The target is an anti-sigma factor antagonist from a Chloroflexota bacterium.

Target sequence: MVETTQFDKVDVIKASGRIDSHTAPELKEAFDGLLEKKRYSLVIDMSEIDFLSSSGVWVLLETQKRCRRRKRGDLVIASANDNIQKTLDLAGLMHFMKMYEDVDAAVGSF

Starting nanobody, numbered sequentially along the chain: QVQLVESGGGLVQAGGSLRLSCAASGFTRSVIIRAWYRQAPGKEREWVAAIAVIGGETKYADSVKGRFTISRDNAKNTVYLQMNSLKPEDTAVYYCYVFDTGRYWGQGTQVTVSA

Here is the predicted structure of the unmutated complex.
Amino acid sequence: MVETTQFDKVDVIKASGRIDSHTAPELKEAFDGLLEKKRYSLVIDMSEIDFLSSSGVWVLLETQKRCRRRKRGDLVIASANDNIQKTLDLAGLMHFMKMYEDVDAAVGSF
Amino acid sequence: QVQLVESGGGLVQAGGSLRLSCAASGFTRSVIIRAWYRQAPGKEREWVAAIAVIGGETKYADSVKGRFTISRDNAKNTVYLQMNSLKPEDTAVYYCYVFDTGRYWGQGTQVTVSA
């Protein structure tokens, strides 16, 4: 399940449950919709995500690339639990994406 | 399915250079990040550098910034680590790494930097 909340020029995308090959397309559609509206300052709220596959990691990295094109913005991560942080570390994504303890910190980073 | 083969290690004097190669086969479009790690005797394996396959962005550990460069040749499905201004503390077995449908490691190549 994916929900989007707007904070001035920052959009927070909250996903819950598993992000796998079945559900990653829903996440991608949410990001694509925001990019079509020229919203490039994005936070992925991972507080209710309990699993993240390579399909999910690909969506995150591709979306971040699109946000950063011409230095327009970024995609940052908020509220990842310990298991998700381990997955991001093992995938190598922690080296390419900024992480924050909570949504307020992530929003404030813009 | 995914096979990673490192080469280019050896013995070099401090201040010298080496270029490591990691040839890969069996990759799918889900390959996202390629990286180099290293492990000195008695120490944990540590991250050295990474390159994102989409976009080509590179990142480096603080200990190697300015001295090491990761690059790729997509036609050869090969990633390189150019190591300049080598120090004795760079001595380690260097491993290439891929995250695809799982975690894949090469067999490693020894780099030894003499004082």
């Amino acid at each position: 399940m994916v929900e989007t909340t707007q904070f001035d020029k920052v959009d927070v995308i909250k996903a819950s449950g598993r992000i796998d090959s079945h559900t990653a397309p829903e996440l991608k559609e949410a990001f694509d919709g925001l990019l079509e509206k020229k919203r490039y300052s994005l936070v992925i709220d991972m507080s209710e995500i309990d699993f993240l596959s390579s399909s999910g990691v690909w969506v995150l990295l591709e979306t971040q690339k699109r946000c950063r094109r011409r230095k327009r913005g970024d995609l940052v991560i908020a509220s990842a639990n310990d298991n998700i942080q381990k997955t991001l570390d093992l995938a190598g994504l922690m080296h390419f994406m900024k992480m924050y303890e909570d949504v307020d910190a992530a929003v404030g980073s813009f | 399915q995914v096979q990673l083969v490192e080469s280019g290690g050896g013995l070099v004097q401090a201040g010298g250079s080496l270029r490591l190669s990691c040839a890969a086969s069996g990759f799918t479009r889900s390959v996202i990040i390629r990286a180099w790690y290293r492990q000195a005797p008695g120490k944990e394996r540590e991250w050295v550098a990474a390159i994102a396959v989409i976009g080509g962005e590179t990142k480096y550990a603080d200990s190697v910034k300015g001295r090491f460069t990761i690059s790729r040749d997509n036609a050869k499905n090969t990633v390189y680590l150019q190591m300049n201004s080598l120090k004795p503390e760079d001595t380690a077995v260097y491993y290439c790494y891929v995250f695809d449908t799982g975690r894949y490691w090469g067999q490693g190549t020894q780099v030894t930097v003499s004082a």

All structures here are models, and the binding outcomes are predicted from them rather than measured.

## Design 1: Y97V

Replacing Tyr97 in the nanobody's CDR3 with valine ranked worse than the starting design. The tyrosine had hydrogen bonded to the backbone of target Leu90, which a valine side chain cannot do. Losing that bond is a plausible cause, although the mutant could not be placed reliably on the target.

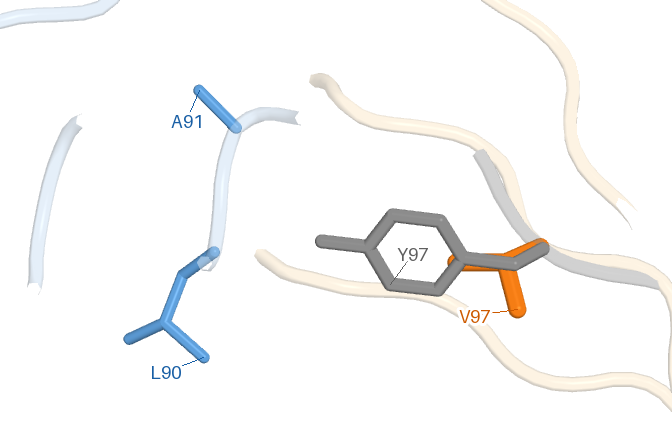
Y97V overlaid on the earlier pose near Leu90 and Ala91, with the old side chain gray, the new one orange and target residues blue. Only one of the repeated predictions is pictured each time, with dashes for its possible hydrogen bonds; the text follows the consensus of the predictions, so the two can differ.

## Design 2: S30P

The calculation favored S30P in CDR1, making this the best design so far. Ser30 had made no lasting contact, whereas proline rested against target Trp58, and nanobody Ile54 gained a contact with target Lys65. Proline rings pair well with aromatic faces, and this one may also have steadied the loop.

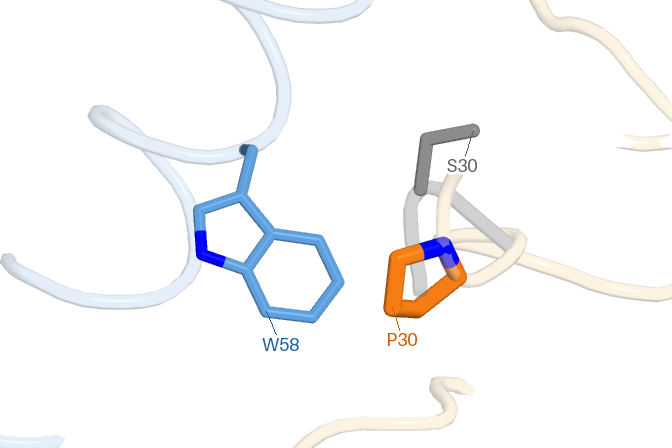
S30P beside target Trp58.

## Design 3: I33H+F99L

Combining I33H in CDR1 with F99L in CDR3 ranked far worse than the S30P design. Ile33 had nestled against target Leu61, Gly92, Leu93 and Phe96, while Phe99 had met Ser54, Leu90 and Ala91. Polar histidine may suit that greasy patch poorly, but with two mutations and an uncertain pose, this design alone could not apportion the loss.

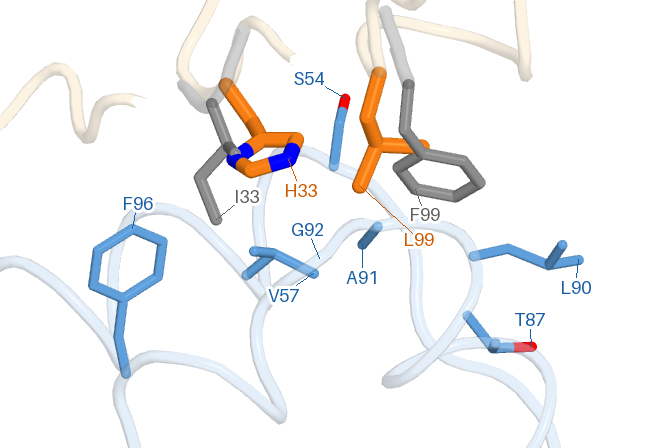
I33H+F99L overlaid on the earlier pose, near target Ser54, Leu90, Ala91, Gly92 and Phe96.

## Design 4: F99Q

F99Q was expected to give a far weaker binder. It exchanged the aromatic ring lying against target Ser54, Leu90 and Ala91 for a flexible amide, and no dependable complex emerged. Glutamine was probably a poor cover for this largely nonpolar surface.

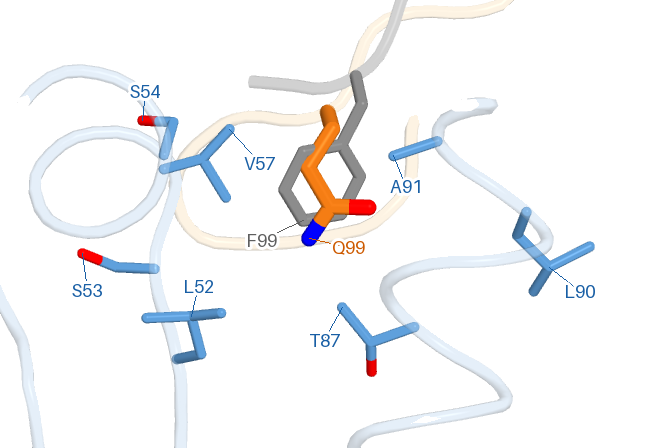
F99Q among target Ser54, Val57, Leu90 and Ala91.

## Design 5: P30V+I54F

P30V in CDR1, together with I54F in CDR2, was disfavored. Both original residues had touched target Trp58, and Ile54 had also reached Leu61, Glu62 and Lys65. Removing the proline ring or crowding this helix with phenylalanine could have hurt, but the new arrangement was too uncertain to tell.

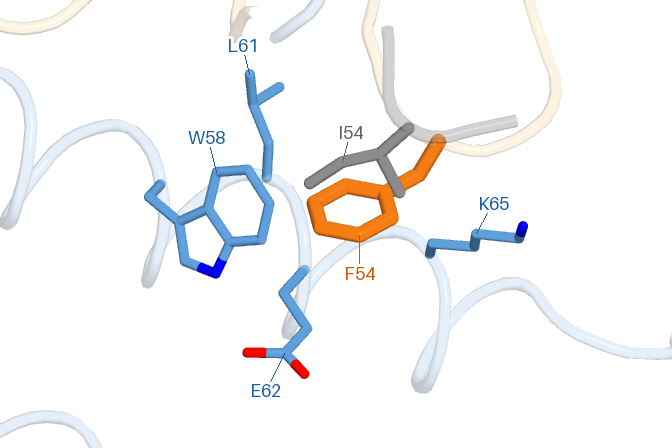
I54F near target Trp58, Leu61, Glu62 and Lys65.

## Design 6: F99L

On its own, F99L ranked worse, though less severely than glutamine had. Its pose was unresolved, but leucine may have preserved some nonpolar contact with target Leu90 and Ala91 while lacking the ring's breadth. The larger drop for I33H+F99L suggested that histidine had carried a cost of its own.

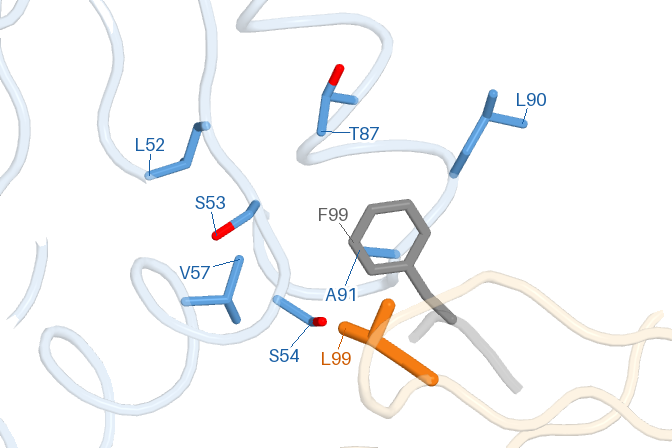
F99L with target Ser54, Val57, Leu90 and Ala91.

## Design 7: I32M+I54Y

The calculation strongly disfavored I32M+I54Y. Ile32 in CDR1 had fitted against target Ser54, Val57, Trp58 and Leu61, on the same helix that nanobody Ile54 touched. Flexible methionine and bulky tyrosine may have matched that surface less well than the compact isoleucines. Neither mutation was isolated, and their contacts could not be established.

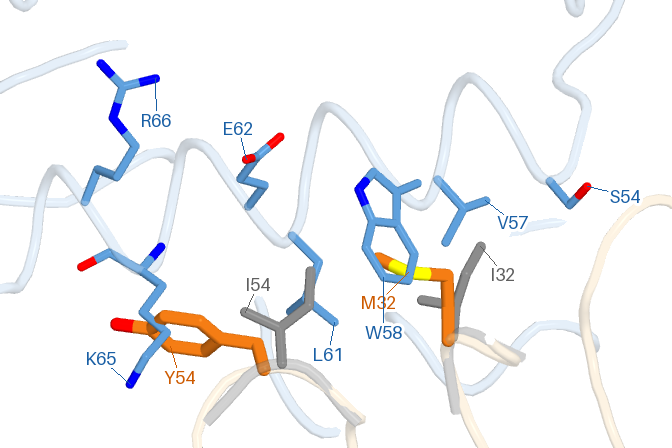
I32M+I54Y overlaid on the earlier pose, along target Ser54, Val57, Trp58, Leu61, Glu62 and Lys65.

## Design 8: G55K

With G55K in CDR2, the nanobody ranked far worse. Gly55 had only grazed target Lys65, so the mutation would put one positive charge near another. Repulsion is a reasonable explanation, though there was no trustworthy pose to confirm it.

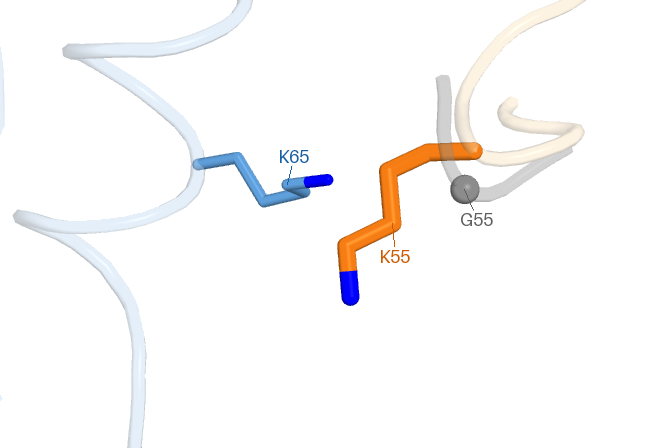
G55K next to target Lys65.

## Design 9: I33V+I54V

Shortening two isoleucines through I33V+I54V produced a design expected to bind far more weakly. Ile33 had contacted the target patch around Leu93 and Phe96, and Ile54 the helix from Trp58 to Lys65. Both had touched Leu61, so trimming them together may have loosened a shared grip. The model settled on no convincing replacement.

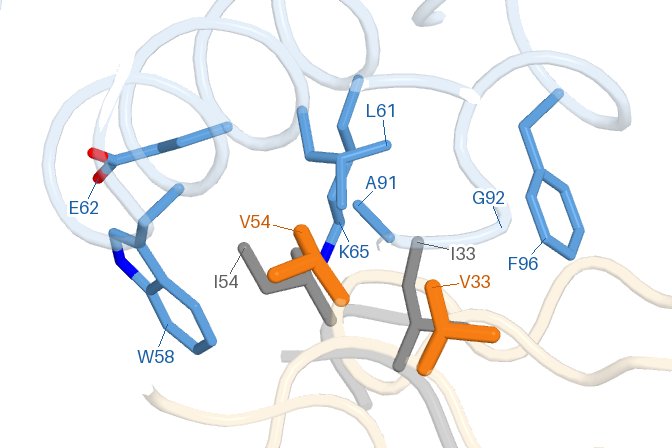
I33V+I54V near target Trp58, Leu61, Lys65, Gly92 and Phe96.

## Design 10: I32Y

I32Y ranked far below the best design so far, which still carried only S30P. The space that Ile32 occupied against target Ser54, Val57, Trp58 and Leu61 may have been too tight for tyrosine. How the mutant would dock remained unclear.

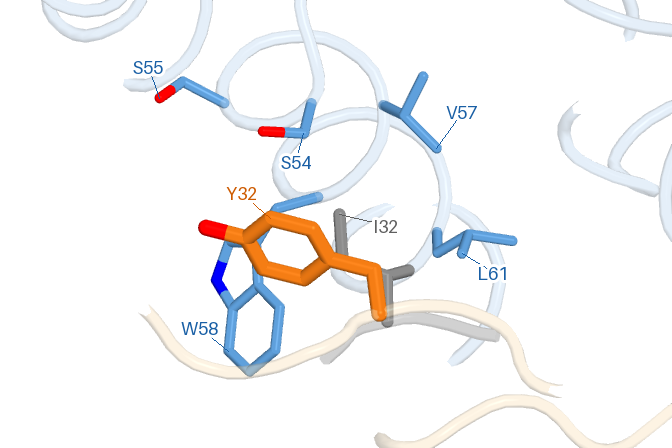
I32Y beside target Ser54, Val57, Trp58 and Leu61.

## Design 11: E57N

E57N in CDR2 was heavily disfavored. Glu57 had formed a salt bridge with target Arg68 in the starting complex, but after S30P it only leaned on Phe96. Asparagine is shorter and uncharged, so reach or charge might have mattered. The mutant lacked a reliable pose, and the contacts did not explain so large a loss.

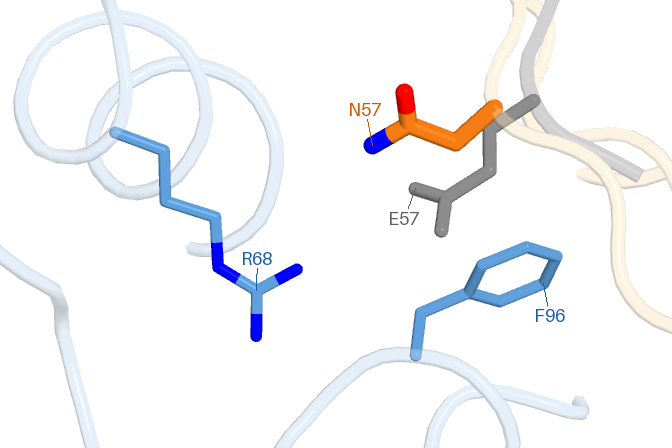
E57N with target Arg68 and Phe96.

## Design 12: P30R

A weaker binder was expected from P30R. Where proline had sat against target Trp58, arginine only brushed it. Serine, valine and arginine had now all appeared in designs ranking below proline, consistent with a preference for its compact, rigid ring.

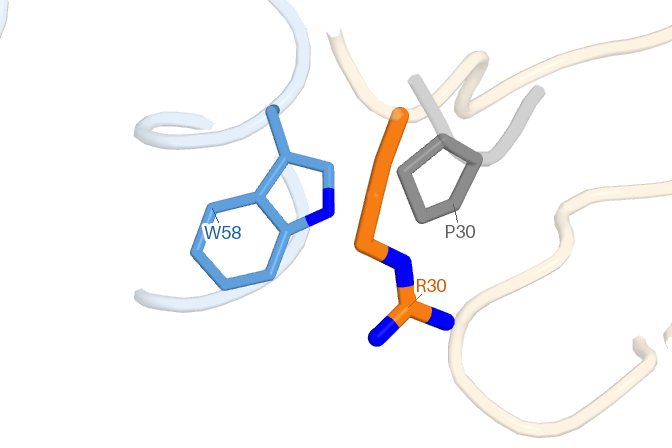
P30R next to target Trp58.

## Design 13: A50G+I54A

The CDR2 pair A50G+I54A ranked about the same and was not kept. Gly50 scarcely reached target Phe96, and Ala54 retained only Trp58 from isoleucine's partners. Nanobody Ile33, Glu57 and Lys59 lost contact with target Leu61, Phe96 and His95, respectively, and Lys59 approached the like-charged Arg68.

Meanwhile, nanobody Tyr97 gained both packing and a backbone hydrogen bond with target Ala91, which may have offset those losses. The contacts did not explain why this pair was tolerated when the gentler I33V+I54V was not.

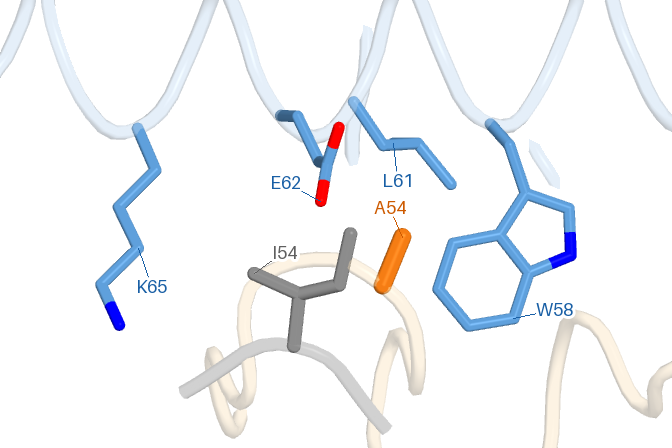
I54A facing target Trp58, Leu61, Glu62 and Lys65.

## Design 14: I33V

I33V alone left the ranking essentially unchanged and was also set aside. Valine kept its contacts with target Gly92 and Phe96 while giving up Leu61 and Leu93. A smaller nonpolar residue apparently sufficed here, so the drop in design 9 probably came from I54V or from the combination.

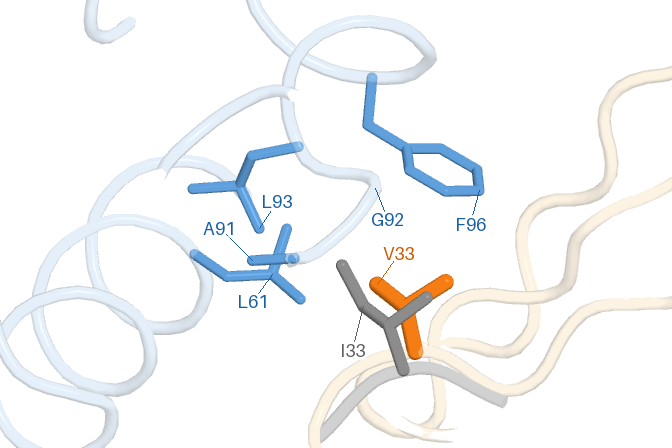
I33V among target Leu61, Gly92, Leu93 and Phe96.

## Design 15: T58A+F99Y

T58A in CDR2 plus F99Y in CDR3 ranked better, and both joined S30P in the best design so far. Ala58, like the threonine before it, only skimmed target Phe96. Tyr99 stayed against target Leu90 and Ala91 but no longer met Ser54, and nanobody Ile54 lost its contact with target Lys65.

Unlike leucine and glutamine, tyrosine preserved the aromatic ring. Still, no new contact accounted for the gain, and neither mutation could be credited alone.

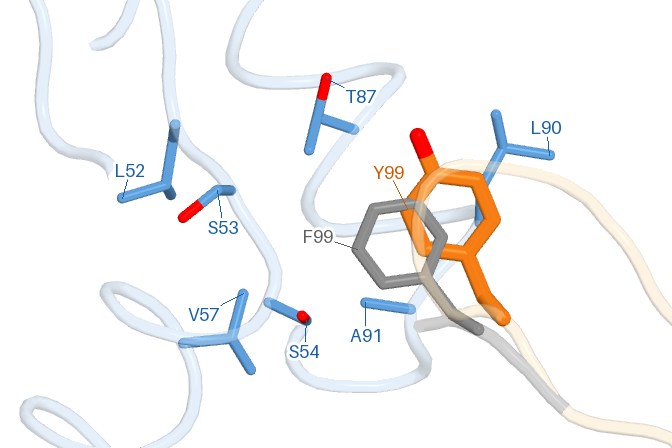
F99Y near target Ser54, Val57, Leu90 and Ala91.

## Design 16: G55L+D100S

Adding G55L in CDR2 and D100S in CDR3 was favored by the calculation, and both were kept. Gly55 had had no steady partner, but leucine lay against target Leu61, Lys65 and Phe96. Unlike lysine at this position, it could offer nonpolar surface without charge repulsion. Ser100 used its backbone to hydrogen bond with target Ser54, the residue Asp100 had bonded to.

Nanobody Ile54 gained a backbone hydrogen bond to target Lys65, and Tyr97 both touched target Ala91 and bonded to its backbone. In exchange, nanobody Glu57 lost a salt bridge to Lys65, Ile33 left Gly92, and Tyr99 left Leu90. Leucine's packing is an appealing explanation, but the mutations were not tested separately.

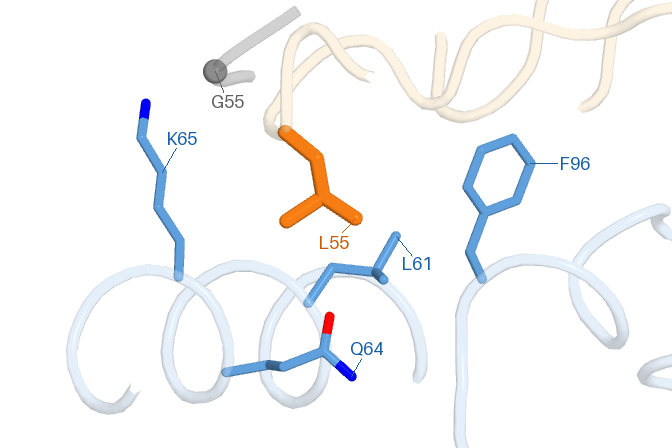
G55L among target Leu61, Gln64, Lys65 and Phe96.

## The resulting nanobody

The best design overall carried S30P+G55L+T58A+F99Y+D100S. It ranked far better than the start, with moderate confidence in its predicted interface.

Final sequence: QVQLVESGGGLVQAGGSLRLSCAASGFTRPVIIRAWYRQAPGKEREWVAAIAVILGEAKYADSVKGRFTISRDNAKNTVYLQMNSLKPEDTAVYYCYVYSTGRYWGQGTQVTVSA

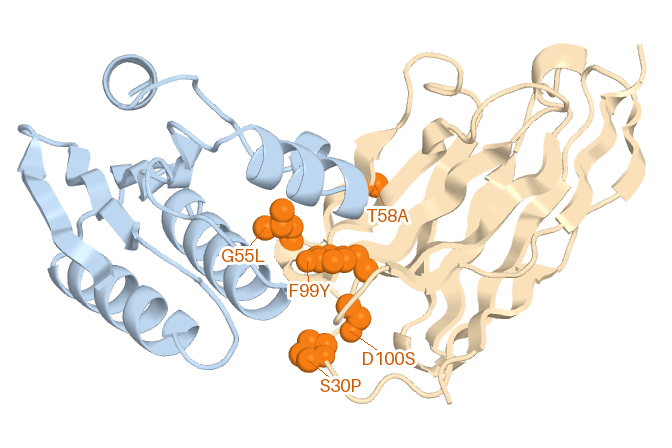
The final complex, with the target pale blue, the nanobody pale orange and side chains that differ from the start as orange spheres.

## What this target wants

The predictions favor nonpolar side chains fitted along the target helix from Ser54 to Lys65. On the nanobody, that means proline at 30 against Trp58, isoleucine at 32, and leucine at 55 spanning toward Phe96. Isoleucine serves well at 54, although alanine was tolerated alongside A50G.

Around target His95 and Phe96, the favored design holds nanobody Ile33, Trp47, Ala50, Ala52, Glu57 and Lys59, and valine also sufficed at 33. Near target Leu90 and Ala91, the predictions favor Tyr97 for its hydrogen bonds to the backbone and an aromatic ring at 99, with Arg103 resting on Leu90.

The substitutions to avoid in these models are lysine at 55, asparagine at 57, tyrosine at 32, valine at 97, and leucine or glutamine at 99, as well as arginine in place of Pro30. Histidine at 33 and valine or aromatic residues at 54 also look risky, though they were tried only in pairs.